One Nanobody, One Target Surface: Following Each Mutation at the Interface

The target is the oligopeptidase A N-terminal domain-containing protein from Aphanomyces, and the sequence shown may be one domain of it.

Target sequence: MVNPLTRCVEDYSLPPFAQLRPDDIAPALRTAMAEFASDLVAIEDDLACPDAEISWESVMDRLEIIDDPLERLWSIVTQLMQVVNVPELRAAHADVQEEIVSLQSKRAQSLVVFQAMTTLRHSAAYESYTTEQQVYVVRVYEEESSAIKFPH

Starting nanobody, the first reference: QVQLVESGGGSVQAGGSLRLSCAASGNTLSKYAVGWFRQAPGKEREGVAALHSSRGITYYADSVKGRFTVSLDNAKNTVYLQMNSLKPEDTALYYCAANKYVAIIGLLRPGAYDYWGQGTQVTVSA

A model of the two together, with the target as the first chain:
């Protein structure tokens, strides 16, 4: 059987908690983190191009797409700790948590992403955004001290 | 904005080969992630192979690794699925799908794709 945690993220399904082992945690999460890091670099490279399309789709939607899988996987691991409380699981969780914090810092500190958001804030398209989109852009643009953004 | 048409399906004996084509119109596939999916009767649609064009990354389901190859021909705006060493278990309706942005982990997830072809049947006899 493939690692149950990987299937849960791919299928958007609930995990079979009885089948999960501490040994499943780090491999699944490190793969997801490596893929997130690769996706973030791709976004940054695209946005840094002089002819880059700077739009809600190319910036905001794209960032949400890469954030979601890692966020879901981390949420599953956190729930597992509430059900299975063993030293091996706690150690795996703690090691992965430090790696996630490092990735979140890189994402939050991306100058290329910040510049793209600044462009969105001052674009003509901004006026056609929904009220919710406008509020979100202003909040992110003006918010510099974001904590770790892997929700929940 | 992109329309997808699959072709190249058919019947073949176990051990044989087929090459599926996914021709696109309305936009260039070089800006898209493209995935091949299959669905056998009574089963869930499953990801088979995918190409992340902007990253040059290919990804394969474990069941087809080493047997199937996905590739892009930019000039023809067509993605291919070369299927070798076919098994009866590969019998299914095969779909191509595309989306402008797909996270790497989602490349074989049907829910990550908005644009779909109508499918082409592959039948592998024992």

Every structure and effect described here is computed, by comparing how a structure prediction model rates each interface, and none is measured. Residues are numbered sequentially along each chain shown.

The first variant carries Tyr101Phe, in the nanobody's CDR3. It is predicted to leave binding about unchanged, so the reference stays as it is. In the reference, Tyr101 lies against Glu57, Ser58 and Arg62 of the target, and Phe101 rests against the same three residues. The two side chains differ only by a hydroxyl group, so the likely reading is that the aromatic ring does most of the work here and the hydroxyl adds little.

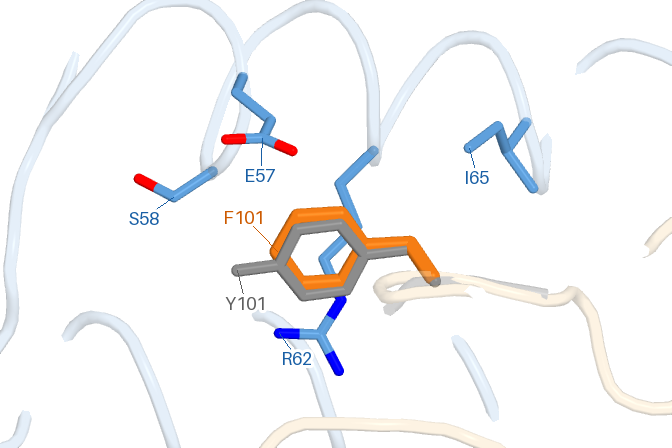
Tyr101Phe in close-up, with the old side chain in gray, the new one in orange and target residues Glu57, Ser58, Arg62 and Ile65 in blue. Throughout, dashed lines are the polar contacts of just the one model drawn; the discussion ignores those that don't recur across predictions.

The next variant changes the same residue differently, with Tyr101Asp. This mutation is predicted to impair binding severely, and the reference is kept. Tyr101 offers a broad ring to Glu57, Ser58 and Arg62, while aspartate is small, negatively charged and has no ring. The model finds no reliable placement for the variant, so its new contacts can't be read. Losing the ring is the probable cause, and a negative charge near the target's Glu57 may add to the harm.

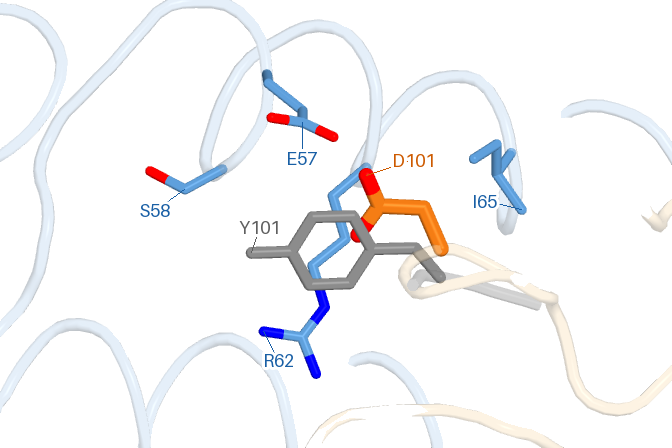
Tyr101Asp laid onto the earlier design's pose, with target residues Glu57, Ser58, Arg62 and Ile65.

Arg109Asn tests another CDR3 position. The variant is expected to reduce affinity by a large margin, and it is not carried forward. Arg109 of the reference sits against Glu10 of the target, where its positive charge suits an acidic neighbor. Asparagine is shorter and uncharged, which probably explains the loss, although the variant has no dependable modelled pose in which to check what replaces the contact.

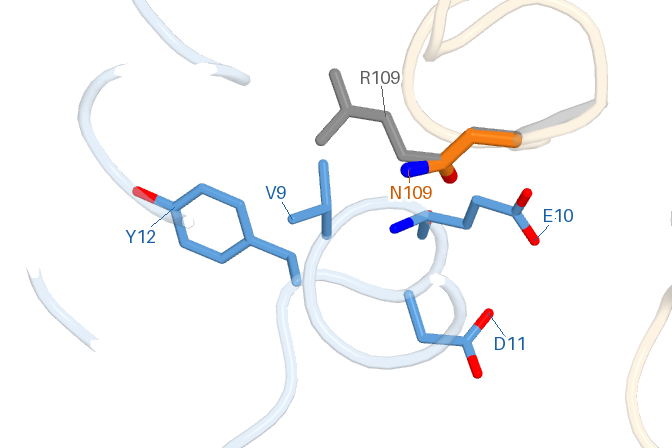
Arg109Asn laid onto the earlier design's pose, with target residues Val9, Glu10, Asp11 and Tyr12.

Three CDR3 mutations come together in the following variant: Lys100Tyr + Ala103Met + Ile105Val. The combination is predicted to impair binding strongly, leaving the reference in place. Before the change, Lys100 forms a salt bridge with the target's Glu53, Ala103 touches Ile66 and Ile105 rests against Pro69. Tyrosine cannot keep that salt bridge, methionine is much bulkier than alanine, and valine is slightly smaller than isoleucine. Any of these could matter, but the model gives no trustworthy pose and the trial cannot say which mutation is responsible.

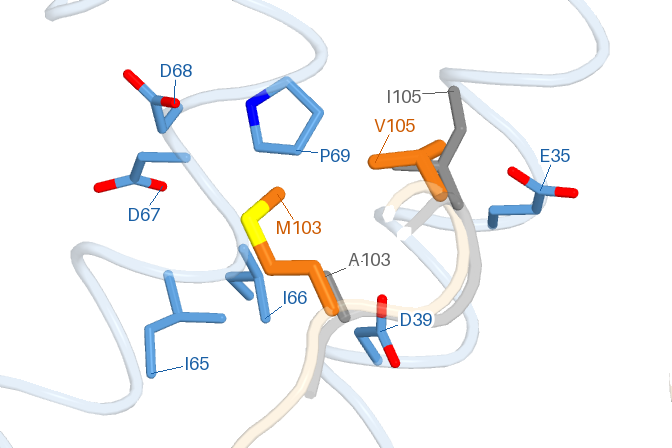
Ile105Val and Ala103Met laid onto the earlier design's pose, with target residues including Glu35, Asp39, Ile65, Ile66 and Pro69.

Tyr101Met returns to the CDR3 tyrosine. Here too the computed effect is a large loss of binding, and the reference does not change. Methionine is hydrophobic and fairly long, but it is flexible and has no aromatic ring to lay against Glu57, Ser58 and Arg62. No confident arrangement emerges for the variant. Together with the phenylalanine and aspartate results, this suggests that the position needs a ring, and that greasy bulk alone is not a substitute.

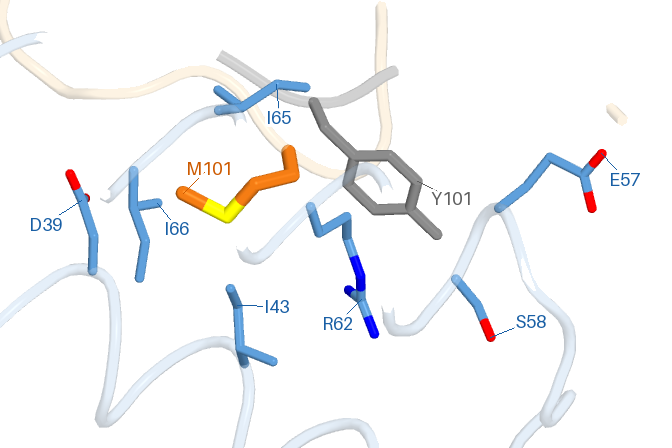
Tyr101Met in close-up, with target residues including Glu57, Ser58, Arg62, Ile65 and Ile66.

Attention moves to CDR2 with Arg55Phe. The variant is predicted to bind far less well than the reference, which therefore stands. Arg55 lies against Ala42 of the target, a small nonpolar residue that might seem to welcome phenylalanine. The model nevertheless cannot place the variant with confidence. One inference is that a bulky, nonpolar ring is a poor replacement for a long, polar side chain at this spot, even with an alanine beside it.

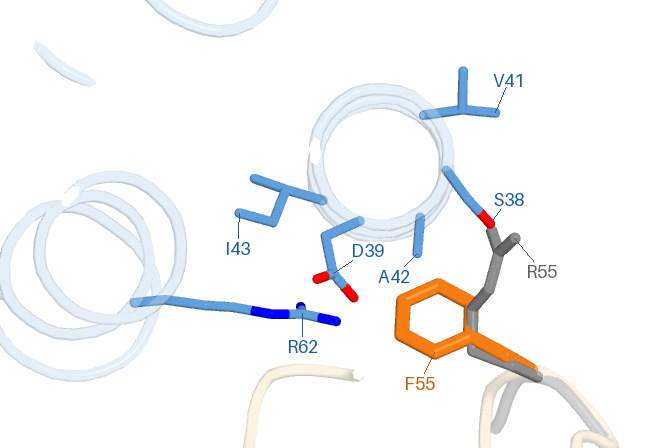
Arg55Phe laid onto the earlier design's pose, with target residues including Ser38, Asp39, Val41, Ala42 and Arg62.

Arg55Glu keeps a polar side chain at the same CDR2 position but reverses its charge. It is expected to reduce affinity greatly, so arginine remains in the reference. The contact at stake is again the one with Ala42, and again the variant yields no reliable pose. Since acidic target residues such as Glu35 and Asp39 belong to this surface, a negative charge on the nanobody is probably unwelcome here.

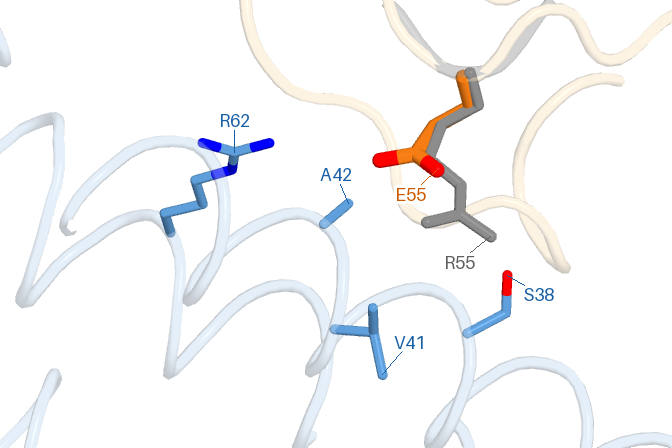
Arg55Glu laid onto the earlier design's pose, with target residues Ser38, Val41, Ala42 and Arg62.

Ile57Leu, also in CDR2, exchanges one nonpolar side chain for another of the same size. Binding is predicted to stay about the same, and the mutation is not adopted. Ile57 only grazes Ser38 of the target, and Leu57 makes no lasting contact. Elsewhere, Ile105 gains contact with Glu10, while Arg109 reaches Asp11 and hydrogen-bonds to the backbone of Glu10. These additions bring no clear predicted benefit. Position 57 seems to lie at the margin of the interface.

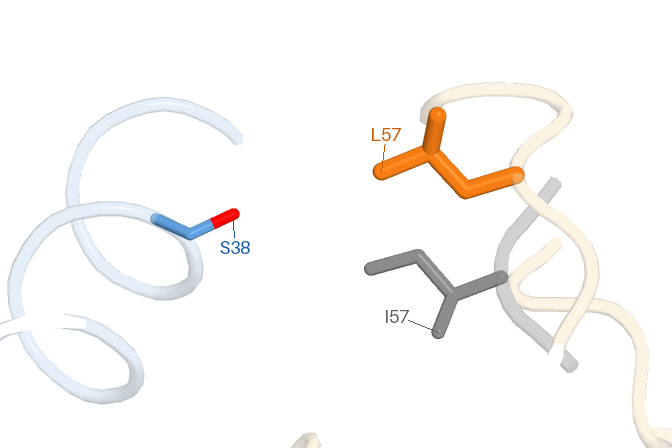
Ile57Leu in close-up, with target residue Ser38.

The next variant combines Arg55Phe + Tyr101Leu + Arg109Trp, one mutation in CDR2 and two in CDR3. It is predicted to impair binding severely, and the reference is retained. The three original residues touch Ala42, then Glu57, Ser58 and Arg62, and finally Glu10. All three lose what they had: two positive charges and one aromatic ring. The model settles on no clear pose, and the combined result does not show how much each mutation contributes, though Arg55Phe is already predicted to be harmful alone.

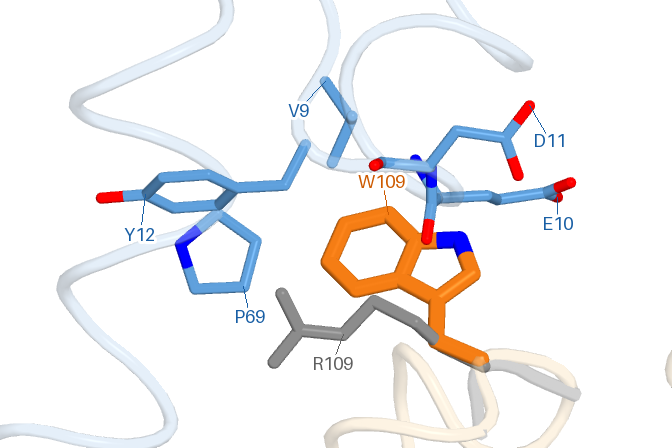
Arg109Trp laid onto the earlier design's pose, with target residues Val9, Glu10, Asp11, Tyr12 and Pro69.

Another triple variant follows: His52Arg + Arg55Gln in CDR2, with Gly106Phe in CDR3. This one is predicted to improve binding, and all three mutations are carried into the new reference. His52 merely brushes Asp39 of the target, whereas Arg52 forms a salt bridge with it. Gln55 keeps the contact with Ala42. Gly106 has no steady target contact, but Phe106 lies against Glu10, Tyr12 and Pro69, and Ile105 now meets Glu10 as well. The added charge pairing and the new aromatic contact are both plausible sources of the gain, but the trial does not separate them.

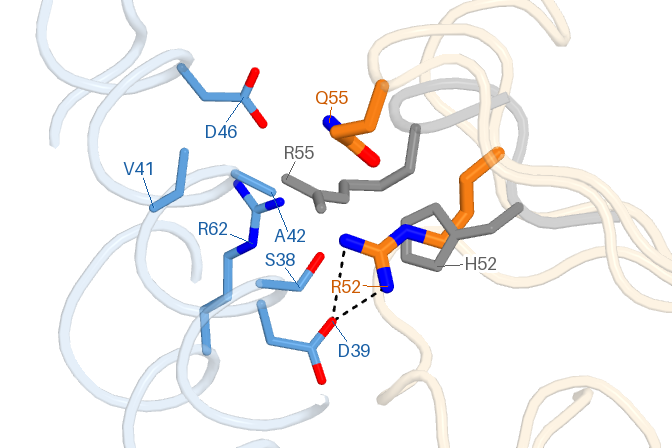
Arg55Gln and His52Arg in close-up, with target residues including Ser38, Asp39, Val41, Ala42 and Arg62.

Phe106Arg starts from this new reference. The predicted effect on binding is close to nil, so Phe106 stays. Arg106 keeps the contacts with Glu10, Tyr12 and Pro69, and adds a salt bridge with Asp68 and hydrogen bonds to Tyr12 and the backbone of Val9. It also comes near Arg72, another positive charge. That repulsion may offset some of what the new polar contacts offer.

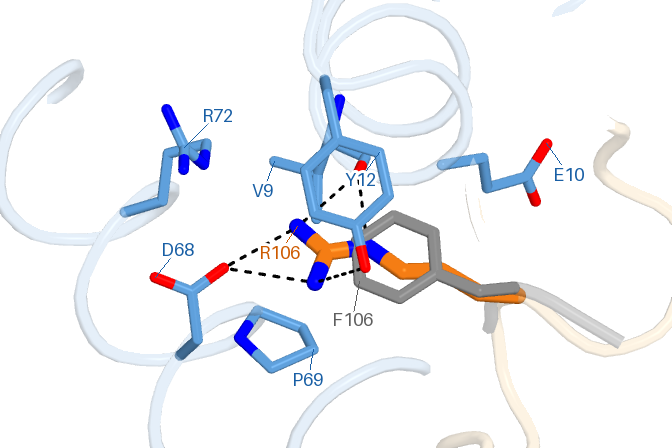
Phe106Arg in close-up, with target residues including Glu10, Tyr12, Asp68, Pro69 and Arg72.

With Phe106Tyr, the ring in CDR3 stays and gains a hydroxyl group. Affinity is again expected to remain about level, and the reference is unaltered. Tyr106 still touches Tyr12 and Pro69, exchanges Glu10 for Val9, and forms a hydrogen bond with Asp68. Arg109 also comes to rest against Tyr12. The likely interpretation is that the position accepts either ring, with contacts gained and lost roughly in balance.

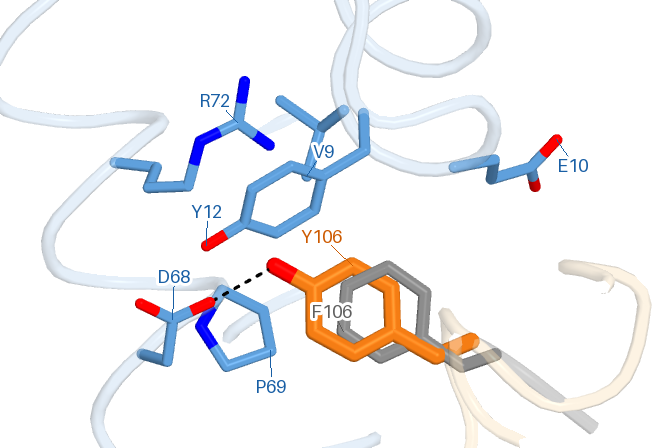
Phe106Tyr in close-up, with target residues including Val9, Glu10, Tyr12, Asp68 and Pro69.

Arg52Tyr examines one of the CDR2 residues in the current reference. It is predicted to impair binding, though not as drastically as the variants with no reliable pose, and Arg52 is kept. The salt bridge with Asp39 disappears, and Tyr52 finds no steady partner on the target. Ile104 gains Ser38 and Phe106 gains Val9, while Ile105 loses Glu10. The probable reason for the drop is that uncharged tyrosine cannot pair with the negative charge of Asp39.

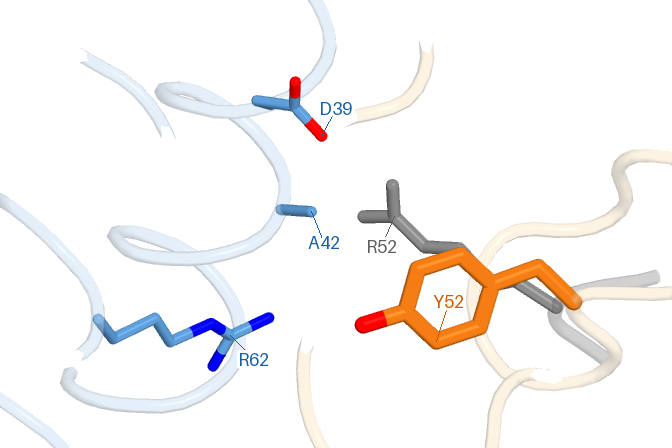
Arg52Tyr in close-up, with target residues Asp39, Ala42 and Arg62.

Ile104Leu makes a small change in CDR3, moving a branch point within a side chain of equal size. The variant is predicted to improve binding by a large margin and becomes the new reference. Leu104 touches Glu35 and Asp39, as Ile104 does, and its backbone keeps the hydrogen bond to Asp39. The differences appear around it: Gln55 hydrogen-bonds to the side chain and backbone of Ser38, and Tyr59 to Glu35. Leucine's different shape may let these CDR2 residues settle closer to the target, but that is only an inference.

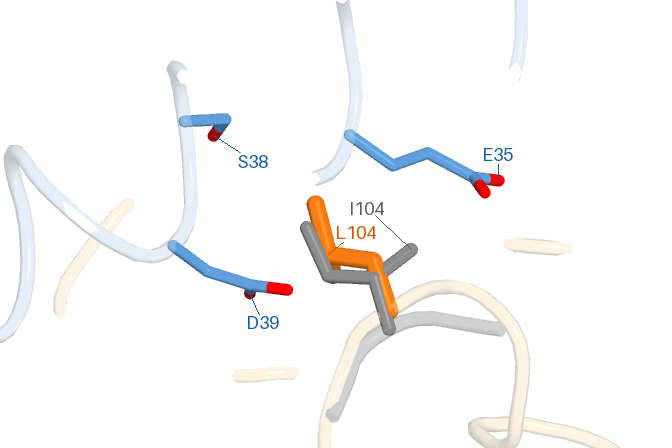
Ile104Leu in close-up, with target residues Glu35, Ser38 and Asp39.

In Asn99Gly, a CDR3 residue loses its whole side chain. The mutation is expected to enhance affinity, and it joins the reference. Neither Asn99 nor Gly99 has a steady target contact. Arg52 gains contact with Ala42, but several interactions vanish: the hydrogen bond from Gln55 to the Ser38 side chain, the salt bridge between Lys100 and Glu53, and the contact between Ala103 and Ile65. The contacts therefore do not explain the improvement. Glycine does make a loop more flexible, which may help, but nothing here confirms it.

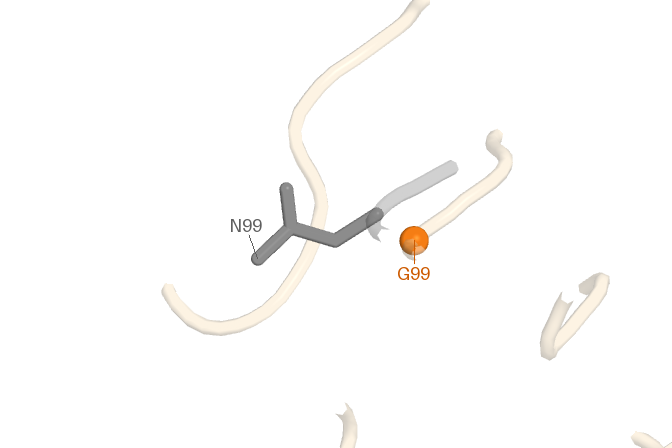
Asn99Gly in close-up, with no target residue close enough to be drawn.

Arg52Ile + Lys100Tyr + Leu104His changes one CDR2 and two CDR3 residues at once. The predicted result is a severe loss of binding, so none of the three is adopted. In the reference, Arg52 pairs with Asp39 and touches Ala42, Leu104 rests against Glu35 and bonds to Asp39 through its backbone, and Lys100 has no steady contact. Isoleucine cannot form the salt bridge, which fits the earlier loss with tyrosine at position 52. Still, the variant has no confident pose, and the blame cannot be divided among the mutations.

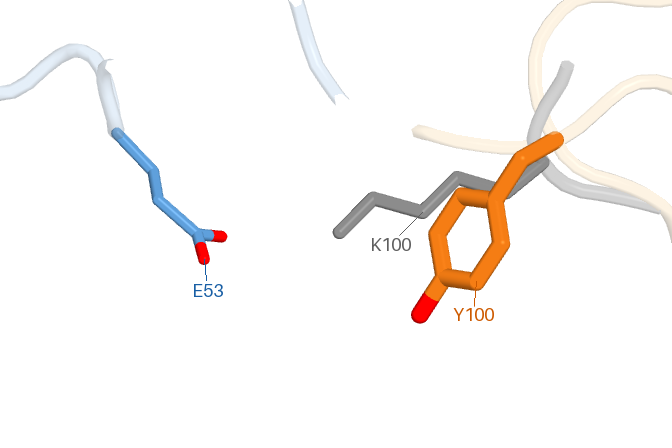
Lys100Tyr laid onto the earlier design's pose, with target residue Glu53.

Tyr101Val places a small, branched, nonpolar side chain at the familiar CDR3 position. It is predicted to impair binding greatly, and tyrosine stays in the reference. The original ring still spans Glu57, Ser58 and Arg62, whereas valine is too small to cover the same area and has no ring. The model offers no dependable pose for it. The outcome agrees with the earlier inference that an aromatic side chain is needed.

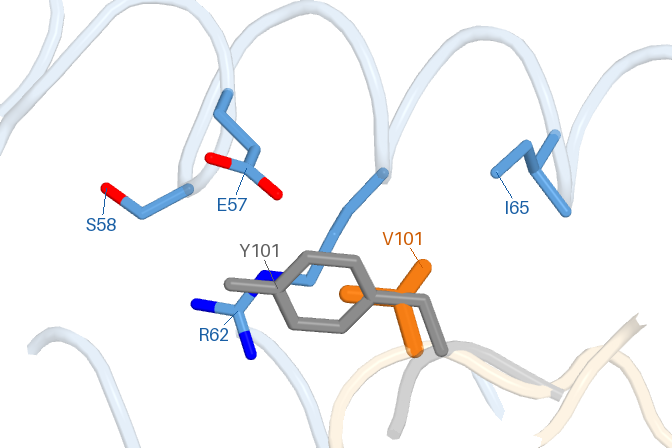
Tyr101Val in close-up, with target residues Glu57, Ser58, Arg62 and Ile65.

Asp114Ser removes a negative charge near the end of CDR3. Binding is predicted to be about the same, and the reference keeps Asp114. Neither side chain has a steady contact with the target, so a small effect is unsurprising.

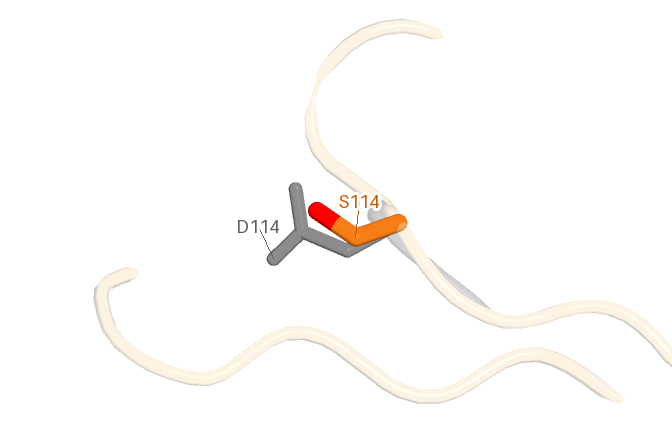
Asp114Ser in close-up, with no target residue close enough to be drawn.

The best design overall is thus the reference that carries His52Arg, Arg55Gln, Asn99Gly, Ile104Leu and Gly106Phe. It is predicted to bind far better than the starting nanobody, with a confident modelled interface.

Final nanobody: QVQLVESGGGSVQAGGSLRLSCAASGNTLSKYAVGWFRQAPGKEREGVAALRSSQGITYYADSVKGRFTVSLDNAKNTVYLQMNSLKPEDTALYYCAAGKYVALIFLLRPGAYDYWGQGTQVTVSA

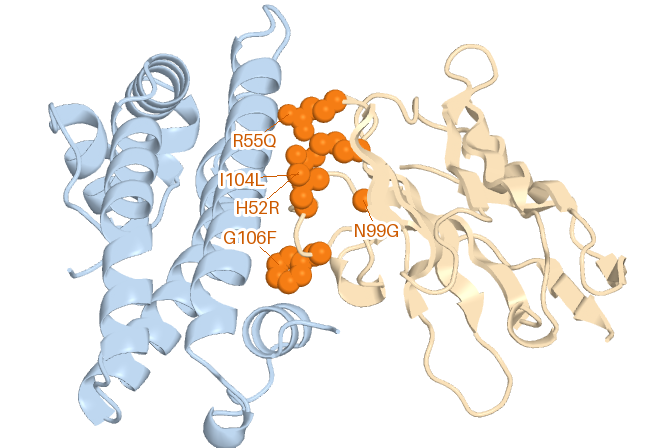
The whole final complex, with the target in pale blue, the nanobody in pale orange and the side chains that differ from the start as orange spheres.

What does this target want from a binder? The predictions favor an aromatic side chain at nanobody position 101, facing Glu57, Ser58 and Arg62. Tyrosine and phenylalanine serve about equally, while aspartate, methionine and valine each fail there. At position 52, a positive charge suits Asp39, and tyrosine is predicted to be worse. Position 109 favors arginine over asparagine: in the final model Arg109 forms a salt bridge with Asp11 and lies against Glu10, despite having Arg7 nearby.

Position 55 calls for a polar side chain without a negative charge. Glutamine works within the improved combination and hydrogen-bonds to the backbone of Ser38, whereas phenylalanine and glutamate are both predicted to be harmful. At position 104, leucine is favored over isoleucine beside Glu35 and Asp39. Position 106 benefits from a side chain that reaches Tyr12 and Pro69, and phenylalanine, tyrosine and arginine come out about equal. The advantage over the original glycine is less certain, because that change arrived with two others.

Tyr59, which hydrogen-bonds to Glu35, and Ile105, which touches Glu10 and Pro69, also contribute contacts in the final model, but neither has been tested alone. Glycine is favored at position 99 for reasons the contacts leave open, and positions 57 and 114 tolerate the single changes tried. The main things to avoid are negative charge at positions 55 and 101, loss of the ring at 101, and loss of the positive charge at 52 or 109.